Side-chain substitutions in a nanobody against an HD/PDEase domain protein

The target was an HD/PDEase domain-containing protein from Bacteroidota: MQVEQAGGFILDKIKKELPKHFHYHNADHALDVYTAAKQIAAGEGIIGDELELLLTAAYYHDSGFLFGQVNHEAGSCKNARQHLPDFGYTSDEIEQVCDIIMATKMPQNPHNHLGQIICDADLDYLGRNDFFILSKRLFSELVITDHLESELEWDRQQVKFLQSHHYFTQTALRLRAEGKNEHLKIITKKI

The starting nanobody, numbered sequentially along its chain like the target: EVQLQASGGGLVQAGGSLRLSCAASGSSVDDLVMAWYRQSPGKERELVAKSSLGLTRYADSVKGRFTISNDAAKNTVDLQMNSLKPEDTAVYYCNAYPIYYALYLGSGGEVWGQGTQVTVSS

Predicted structure:
């Protein structure tokens, strides 16, 4: 599996073809999730072919935004099936990548360890020091697409989401749970 | 899967009142952004009222006359329409999408109920 070549291909495709108003769901987010997945996987003891499948899924998981917003996880699997054969992936490896991608569909309900890792990686930022920077990018994206109208609405939605979210892996809990709880406290005071 | 069923339409005299109800299944109304839209023949569908996490918004043409409210016990969002005018005659549709800041652009998209006719006679 040529993970870095497959990843480079899809990141370049996203950079060239994705509409500019996606301030959050873009190539930088794919790299952010890749980096988080690598860190969490190390803490979870994931190596070899499983790590390669996970990191490929991280690169591809939001590539479906190229086809539109609805069911973008299925669109991401379409990109994986179309392009991964050119990078030395077997049909079985591609289907495992797609299973990991589908675990990112909200609400999160991962059925295996790699699914738990990608779900935690996808929302790693909730517990990080750059949370408010990335949250502001997502707010801007949602305003442009007419999904939000005010910061108060956004703050209330974030409180609801943070209250319902939980990290699945022991590694993500250790790294991120305290930071996430602190962010929840800060936003809760605003509403 | 979220499903919506609108009801409560009918014929009413100008100055009268009517209450529309939108029953949700598959999710709590408190987990949804809920809205009422209306469409008159030959016109585009327009927003009437929206409810999101205790925040409400109204079209200027209905402010002070219409009230949107959630009923958690019945799992409905209701539109109380007072001081009805002939101009309020339309098919009324309820609309919803999940309250997720990370997912508005992804999964669990927008759903529409079937319309209910409101006719206001002079």
């Amino acid at each position: 599996m040529q993970v870095e070549q497959a990843g480079g291909f899809i990141l370049d495709k996203i950079k060239k073809e994705l509409p500019k108003h996606f301030h959050y769901h873009n190539a930088d987010h794919a790299l952010d999730v890749y980096t988080a997945a690598k860190q969490i996987a190390a803490g979870e003891g994931i190596i070899g072919d499983e790590l390669e499948l996970l990191l490929t899924a991280a690169y591809y998981h939001d590539s479906g935004f190229l086809f539109g917003q609805v069911n973008h996880e299925a669109g991401s699997c379409k990109n994986a099936r179309q392009h991964l054969p050119d990078f030395g992936y077997t049909s079985d490896e591609i289907e495992q990548v797609c299973d990991i991608i589908m675990a990112t569909k909200m609400p999160q309900n991962p059925h295996n360890h790699l699914g738990q890792i990608i779900c935690d990686a996808d929302l790693d930022y909730l517990g990080r020091n750059d949370f408010f920077i990335l949250s502001k990018r997502l707010f801007s994206e949602l305003v442009i697409t007419d999904h939000l109208e005010s910061e108060l609405e956004w703050d209330r939605q974030q409180v609801k989401f943070l209250q319902s979210h939980h990290y699945f892996t022991q590694t993500a809990l250790r790294l991120r749970a305290e930071g996430k709880n602190e962010h929840l406290k800060i936003i809760t005071k605003k509403i | 899967e979220v499903q919506l069923q609108a009801s409560g339409g009918g014929l009413v005299q100008a100055g009268g009142s009517l209450r529309l109800s939108c029953a949700a299944s598959g999710s709590s109304v408190d987990d949804l952004v809920m809205a009422w839209y209306r469409q008159s023949p030959g016109k585009e569908r327009e927003l009437v009222a929206k409810s999101s996490l205790g925040l409400t918004r109204y079209a200027d043409s209905v402010k002070g006359r219409f009230t949107i409210s959630n009923d958690a016990a019945k799992n409905t969002v209701d539109l109380q329409m007072n001081s009805l005018k002939p101009e309020d005659t339309a098919v009324y549709y309820c609309n919803a999408y999940p309250i997720y800041y990370a997912l508005y652009l992804g999964s669990g998209g927008e759903v529409w109920g079937q319309g209910t006719q409101v006719t206001v006679s002079s």

Every structure and outcome here was computed, and none was measured in an experiment.

The first design carried S107->R in the nanobody's CDR3, and relative to the starting template, predicted binding deteriorated. The serine had hydrogen-bonded to target E73 and rested against target K105. Arginine can pair with glutamate, but this variant could not be placed reliably on the target, perhaps because the long side chain lacked room.

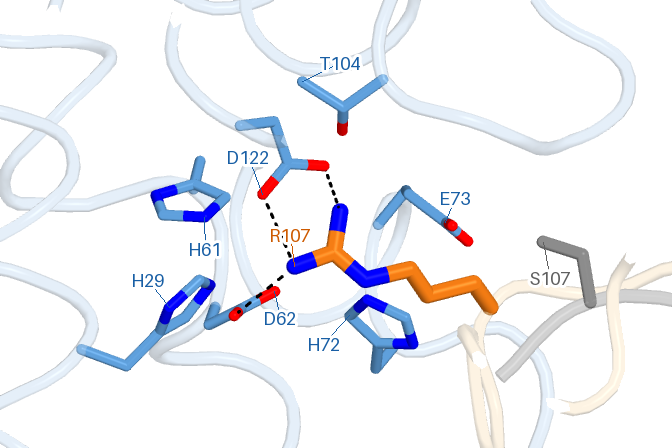
S107->R near target H72, E73 and T104, with the old side chain gray, the new one orange and target residues blue. In every panel, a dashed line is a polar contact in that particular model; only those that persist from model to model count as bonds in the text.

G54->V in CDR2 and Y97->K in CDR3, when placed in the template, shifted predicted binding very unfavorably. G54 had only grazed target R156, while Y97 had hydrogen-bonded to the backbone of target H147. No dependable pose emerged. Valine could have strained the loop, or lysine could have missed that bond, but the effects could not be separated.

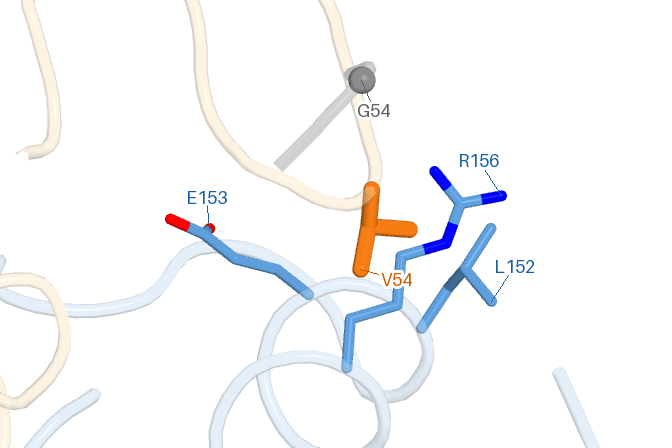
G54->V laid onto the earlier design's pose, beside target L152, E153 and R156.

With R57->Y in CDR2 and Y101->L in CDR3, the binder was predicted to bind more strongly, and it became the template. R57 had formed a salt bridge with target E149. The tyrosine lay against target E149 and E153 and hydrogen-bonded to S150, while the binder's K50 also settled against E149. L101, like its predecessor, made only glancing contact. The contacts suggested that broader packing at 57 made up for the lost charge, though neither substitution was tested alone.

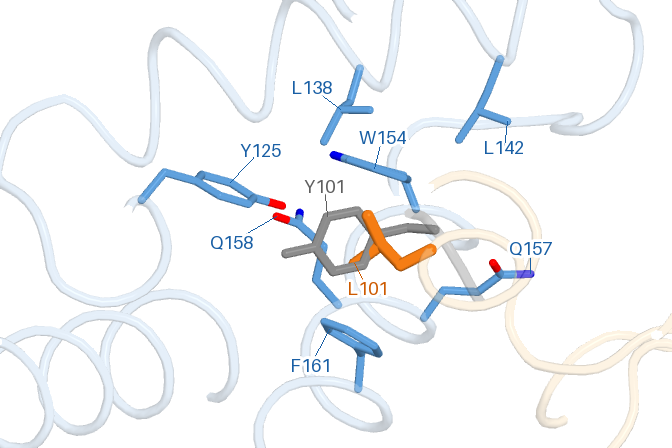
Y101->L among target L138, L142, W154, Q157 and F161.

For L55->A in CDR2 with G106->Q in CDR3, predicted binding fell far below the template's. L55 had nestled against target L152, E153 and R156, a span alanine would struggle to cover. G106 had merely skimmed target H72, E73 and nearby residues. The variant's placement was too uncertain to show which change did the harm.

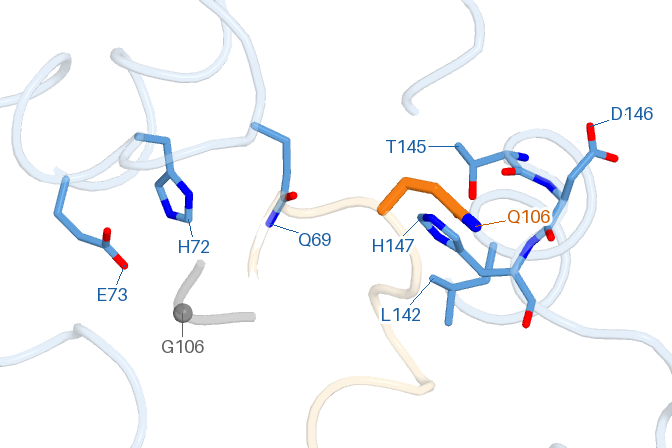
G106->Q laid onto the earlier design's pose, near target Q69, H72, E73 and H147.

Putting S52->R in CDR2 and S107->Y in CDR3 moved predicted binding sharply downward. Both serines had hydrogen-bonded to target glutamates, S52 to E153 and S107 to E73. No trustworthy complex was obtained, so crowding by the much larger replacements remained only a plausible explanation.

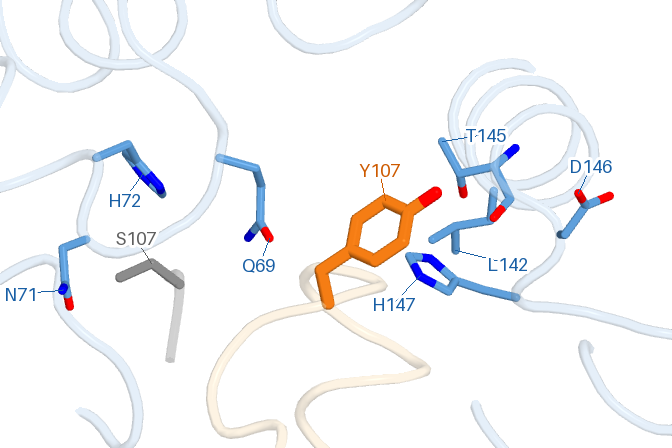
S107->Y laid onto the earlier design's pose, near target Q69, N71, H72 and H147.

The next design had L53->V in CDR2. It was expected to bind more strongly than the template and replaced it. Valine kept leucine's backbone hydrogen bond to target R156 and its packing against R156 and Q157, and also met E153. New hydrogen bonds joined binder S52 to target Q157 and the backbone of binder D30 to target K160. The shorter, branched side chain may have let the loop sit closer to this helix.

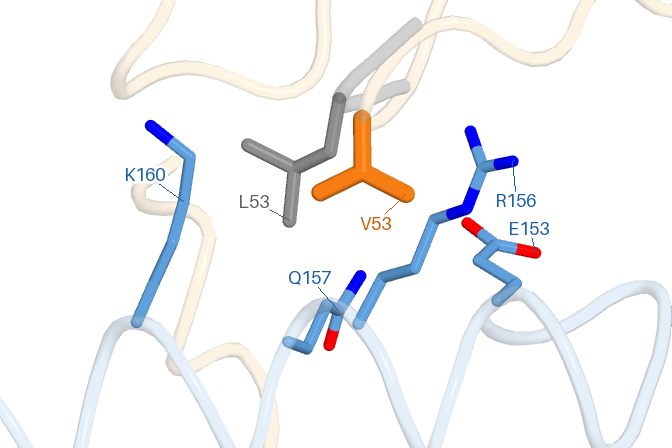
L53->V beside target E153, R156, Q157 and K160.

With Y100->G and G106->Y, both in CDR3, predicted binding improved greatly, and both were carried forward. Y100 had leaned on target F161, which glycine hardly reached. Y106 preserved backbone hydrogen bonds to target N71 and H72, fitted its ring against H25, F65, Q69 and L142, and hydrogen-bonded to E141. Binder L101 now reached target L138 and W154, and its backbone bonded to Q157. One reading was that tyrosine filled a pocket while glycine freed the loop to seat L101.

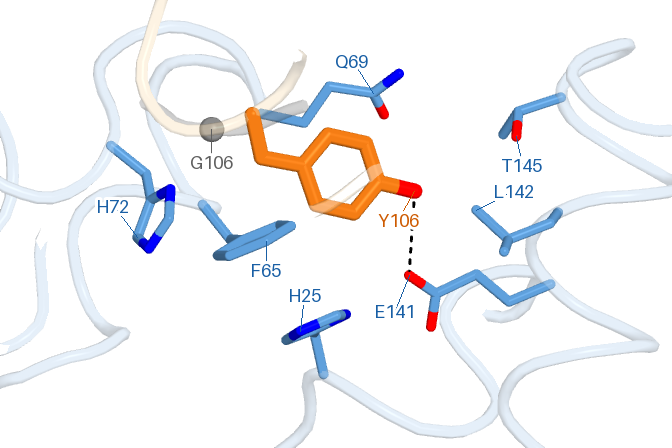
G106->Y among target H25, F65, Q69, E141 and L142.

Y104->L in CDR3, introduced into this template, shifted predicted binding unfavorably. Leucine still touched target M106 and P107, as tyrosine had, and binder Y106 gained a hydrogen bond to target T145. However, binder I99 and L101 lost their packing against target Q157, and L101 left L138. The aromatic ring may have helped position the rest of the loop.

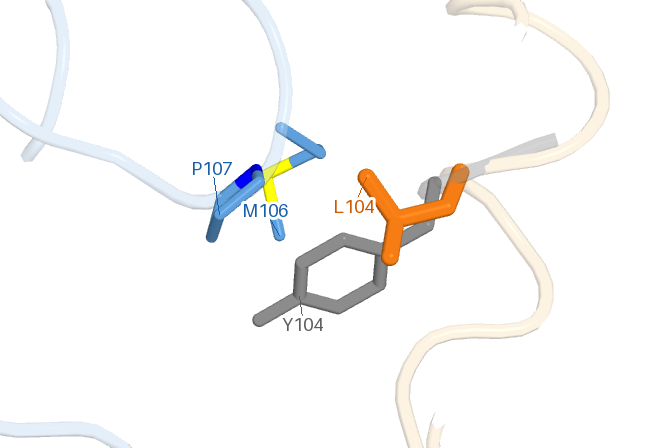
Y104->L beside target M106 and P107.

A binder combining V53->G in CDR2 with Y106->F in CDR3 was predicted to bind far more weakly. Glycine retained only the backbone bond to target R156, and phenylalanine kept the ring contacts but lost the hydrogen bond to target E141. The pose shifted: the binder gained contacts with target D146 and H147, while its K50 lost the salt bridge to E149 and its L101 left L138. Either substitution could have loosened the fit.

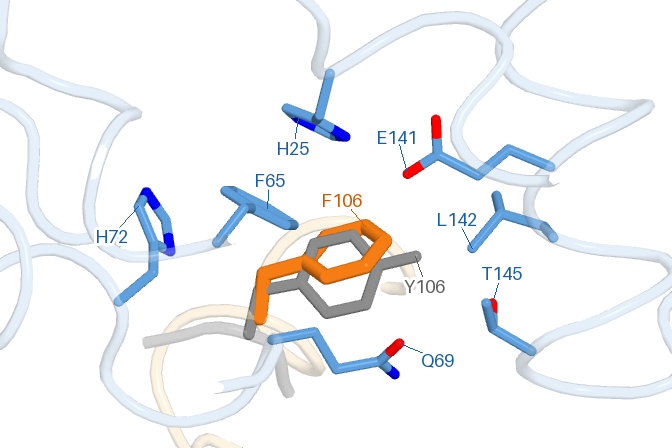
Y106->F among target H25, F65, Q69, E141 and L142.

For L105->I with Y106->W in CDR3, modelled binding declined relative to the template. Isoleucine touched target H147 just as leucine had. Tryptophan stayed against target F65 and Q69 but met T145 and H147 in place of H25 and L142, and the hydrogen bonds to E141 and H72 disappeared. The larger ring seemed a poorer match for the pocket, although the isoleucine may have contributed.

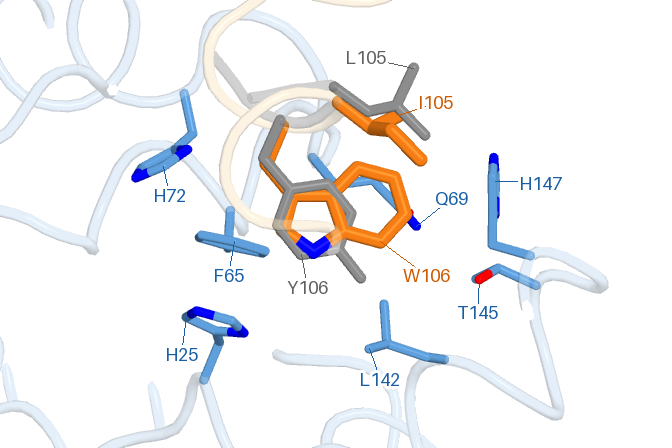
Y106->W and L105->I near target F65, Q69, L142, T145 and H147.

V53->L and G100->Y, which restored two starting residues, shifted predicted binding strongly for the worse. Leucine traded contact with target E153 for K160, and tyrosine lay against K160 and F161. Meanwhile binder S52 lost its hydrogen bond to target Q157, I99 left Q157, and L101 left L138. Bulk at these positions apparently cost their neighbors more than it added.

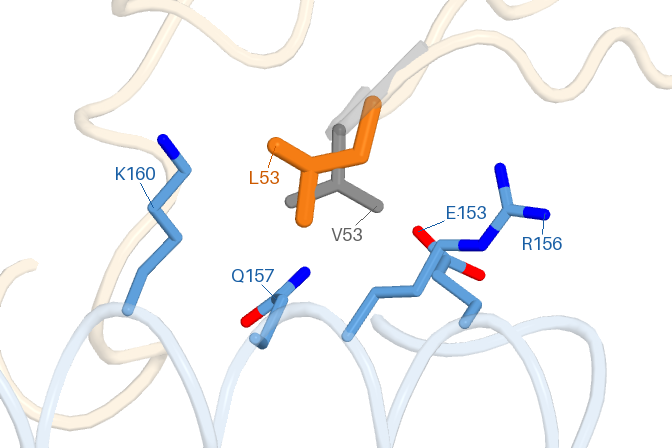
V53->L beside target E153, R156, Q157 and K160.

The design with S52->D in CDR2 and Y106->V in CDR3 was expected to bind much more weakly than the template, and its pose could not be established. Aspartate put a negative charge where serine had hydrogen-bonded to target E153 and Q157, so the glutamate may have repelled it. Valine offered neither the ring that had met target F65 and L142 nor the hydroxyl for E141.

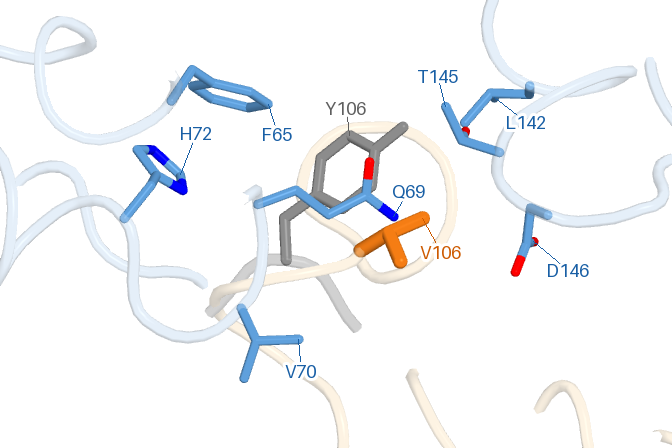
Y106->V near target F65, Q69, H72 and L142.

With G100->L alone, predicted binding deteriorated. Leucine made firmer contact with target F161 than glycine had, but binder L103 lost its own contact with F161, and L101 again left target L138. This supported the idea that a side chain at 100 got in the way of its CDR3 neighbors.

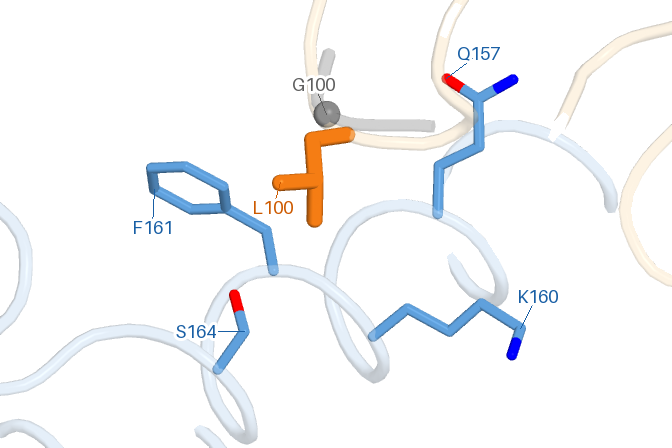
G100->L beside target Q157, K160, F161 and S164.

Y106->F, placed in the template by itself, moved predicted binding a long way down. The ring still met target H25, F65, Q69 and L142, and the backbone still bonded to N71 and H72. Missing were the hydrogen bond to target E141 and binder L101's contact with L138. Since only a hydroxyl had been removed, its bond to E141 appeared to be a key anchor.

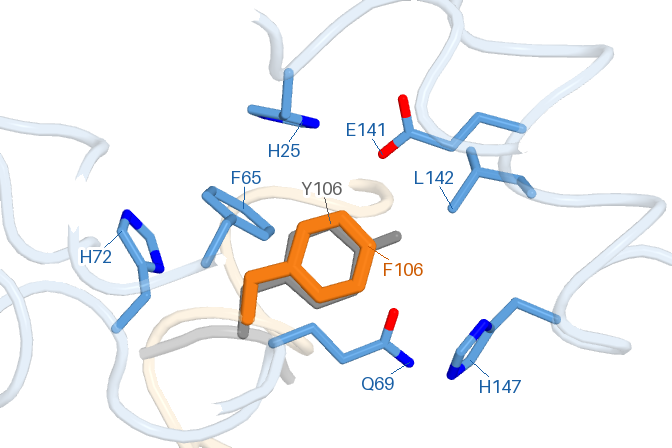
Y106->F near target H25, F65, E141, L142 and H147.

The binder with Y104->Q was computed to bind more weakly than the template. Glutamine kept contact with target M106 but not P107. Binder Y97 regained its bond to the backbone of target H147, yet L101 lost both L138 and its backbone bond to Q157. As with leucine here, giving up the ring seemed to unsettle the wider loop.

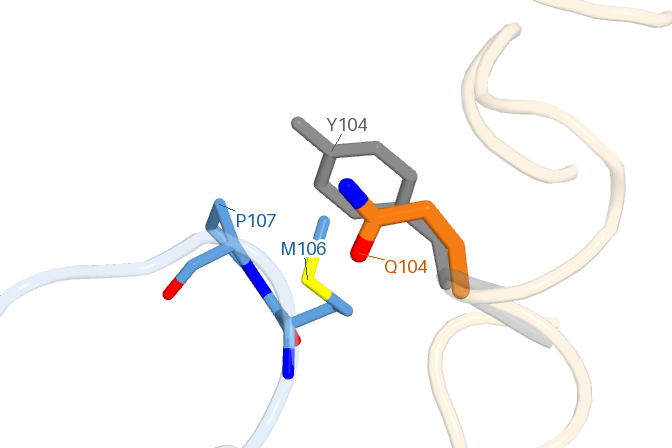
Y104->Q beside target M106 and P107.

For L55->F in CDR2 with L101->I in CDR3, predicted binding weakened relative to the template. The pose shifted, with phenylalanine against target L148, E149 and S150 instead of L152, E153 and R156. Isoleucine kept the backbone bond to target Q157 but lost leucine's packing against L138, W154, Q157, Q158 and F161. Binder K50 swapped its salt bridge with target E149 for one with D146. Shape probably mattered as well as hydrophobicity, at one position or both.

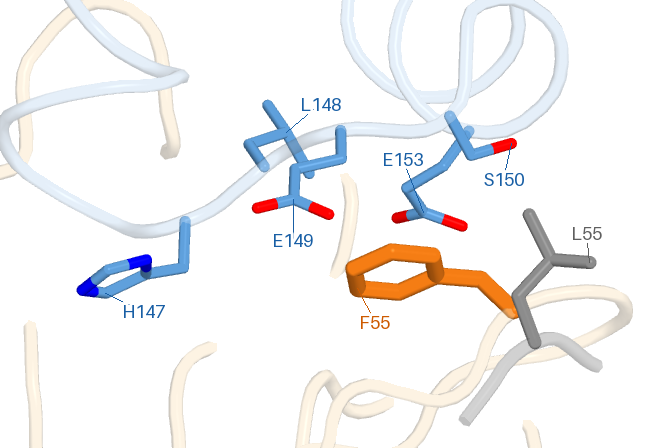
L55->F with the old binder laid onto the new pose, near target H147, L148, E149, S150 and E153.

The best design overall carried L53->V, R57->Y, Y100->G, Y101->L and G106->Y. It had a confidently modelled interface and was predicted to bind far better than the starting nanobody.

Its sequence was: EVQLQASGGGLVQAGGSLRLSCAASGSSVDDLVMAWYRQSPGKERELVAKSSVGLTYYADSVKGRFTISNDAAKNTVDLQMNSLKPEDTAVYYCNAYPIGLALYLYSGGEVWGQGTQVTVSS

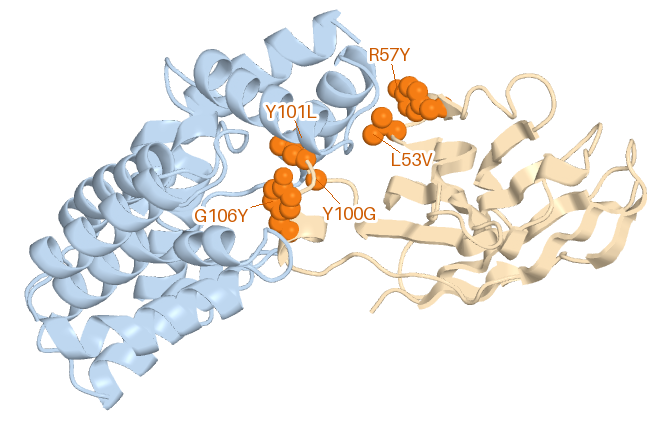
The final complex, with the target pale blue, the binder pale orange and the side chains that differ from the start as orange spheres.

For this target, the predictions favored a CDR3 anchored by tyrosine at 106, with its ring against target H25, F65, Q69 and L142 and its hydroxyl bonded to E141. They also favored glycine at 100 beside a leucine at 101 that reached target L138 and W154, tyrosine at 104 over target M106 and P107, and a small serine at 107 for target E73. In CDR2, the favored arrangement paired K50 with target E149 and E153, and set a serine hydroxyl at 52, compact valine at 53, leucine at 55 and tyrosine at 57 along the target surface from E149 to Q157. Support for positions 52, 55, 57 and 101 came only from paired substitutions, and K50 was never varied.

The predictions argued against losing the hydroxyl at 106, replacing the ring at 104, adding bulk at 53, 100 or 107 and, less certainly, putting a charged residue at 52. They favored side chains that let their neighbors stay seated, especially binder L101 against target L138, over ones that gained a local contact at those neighbors' expense.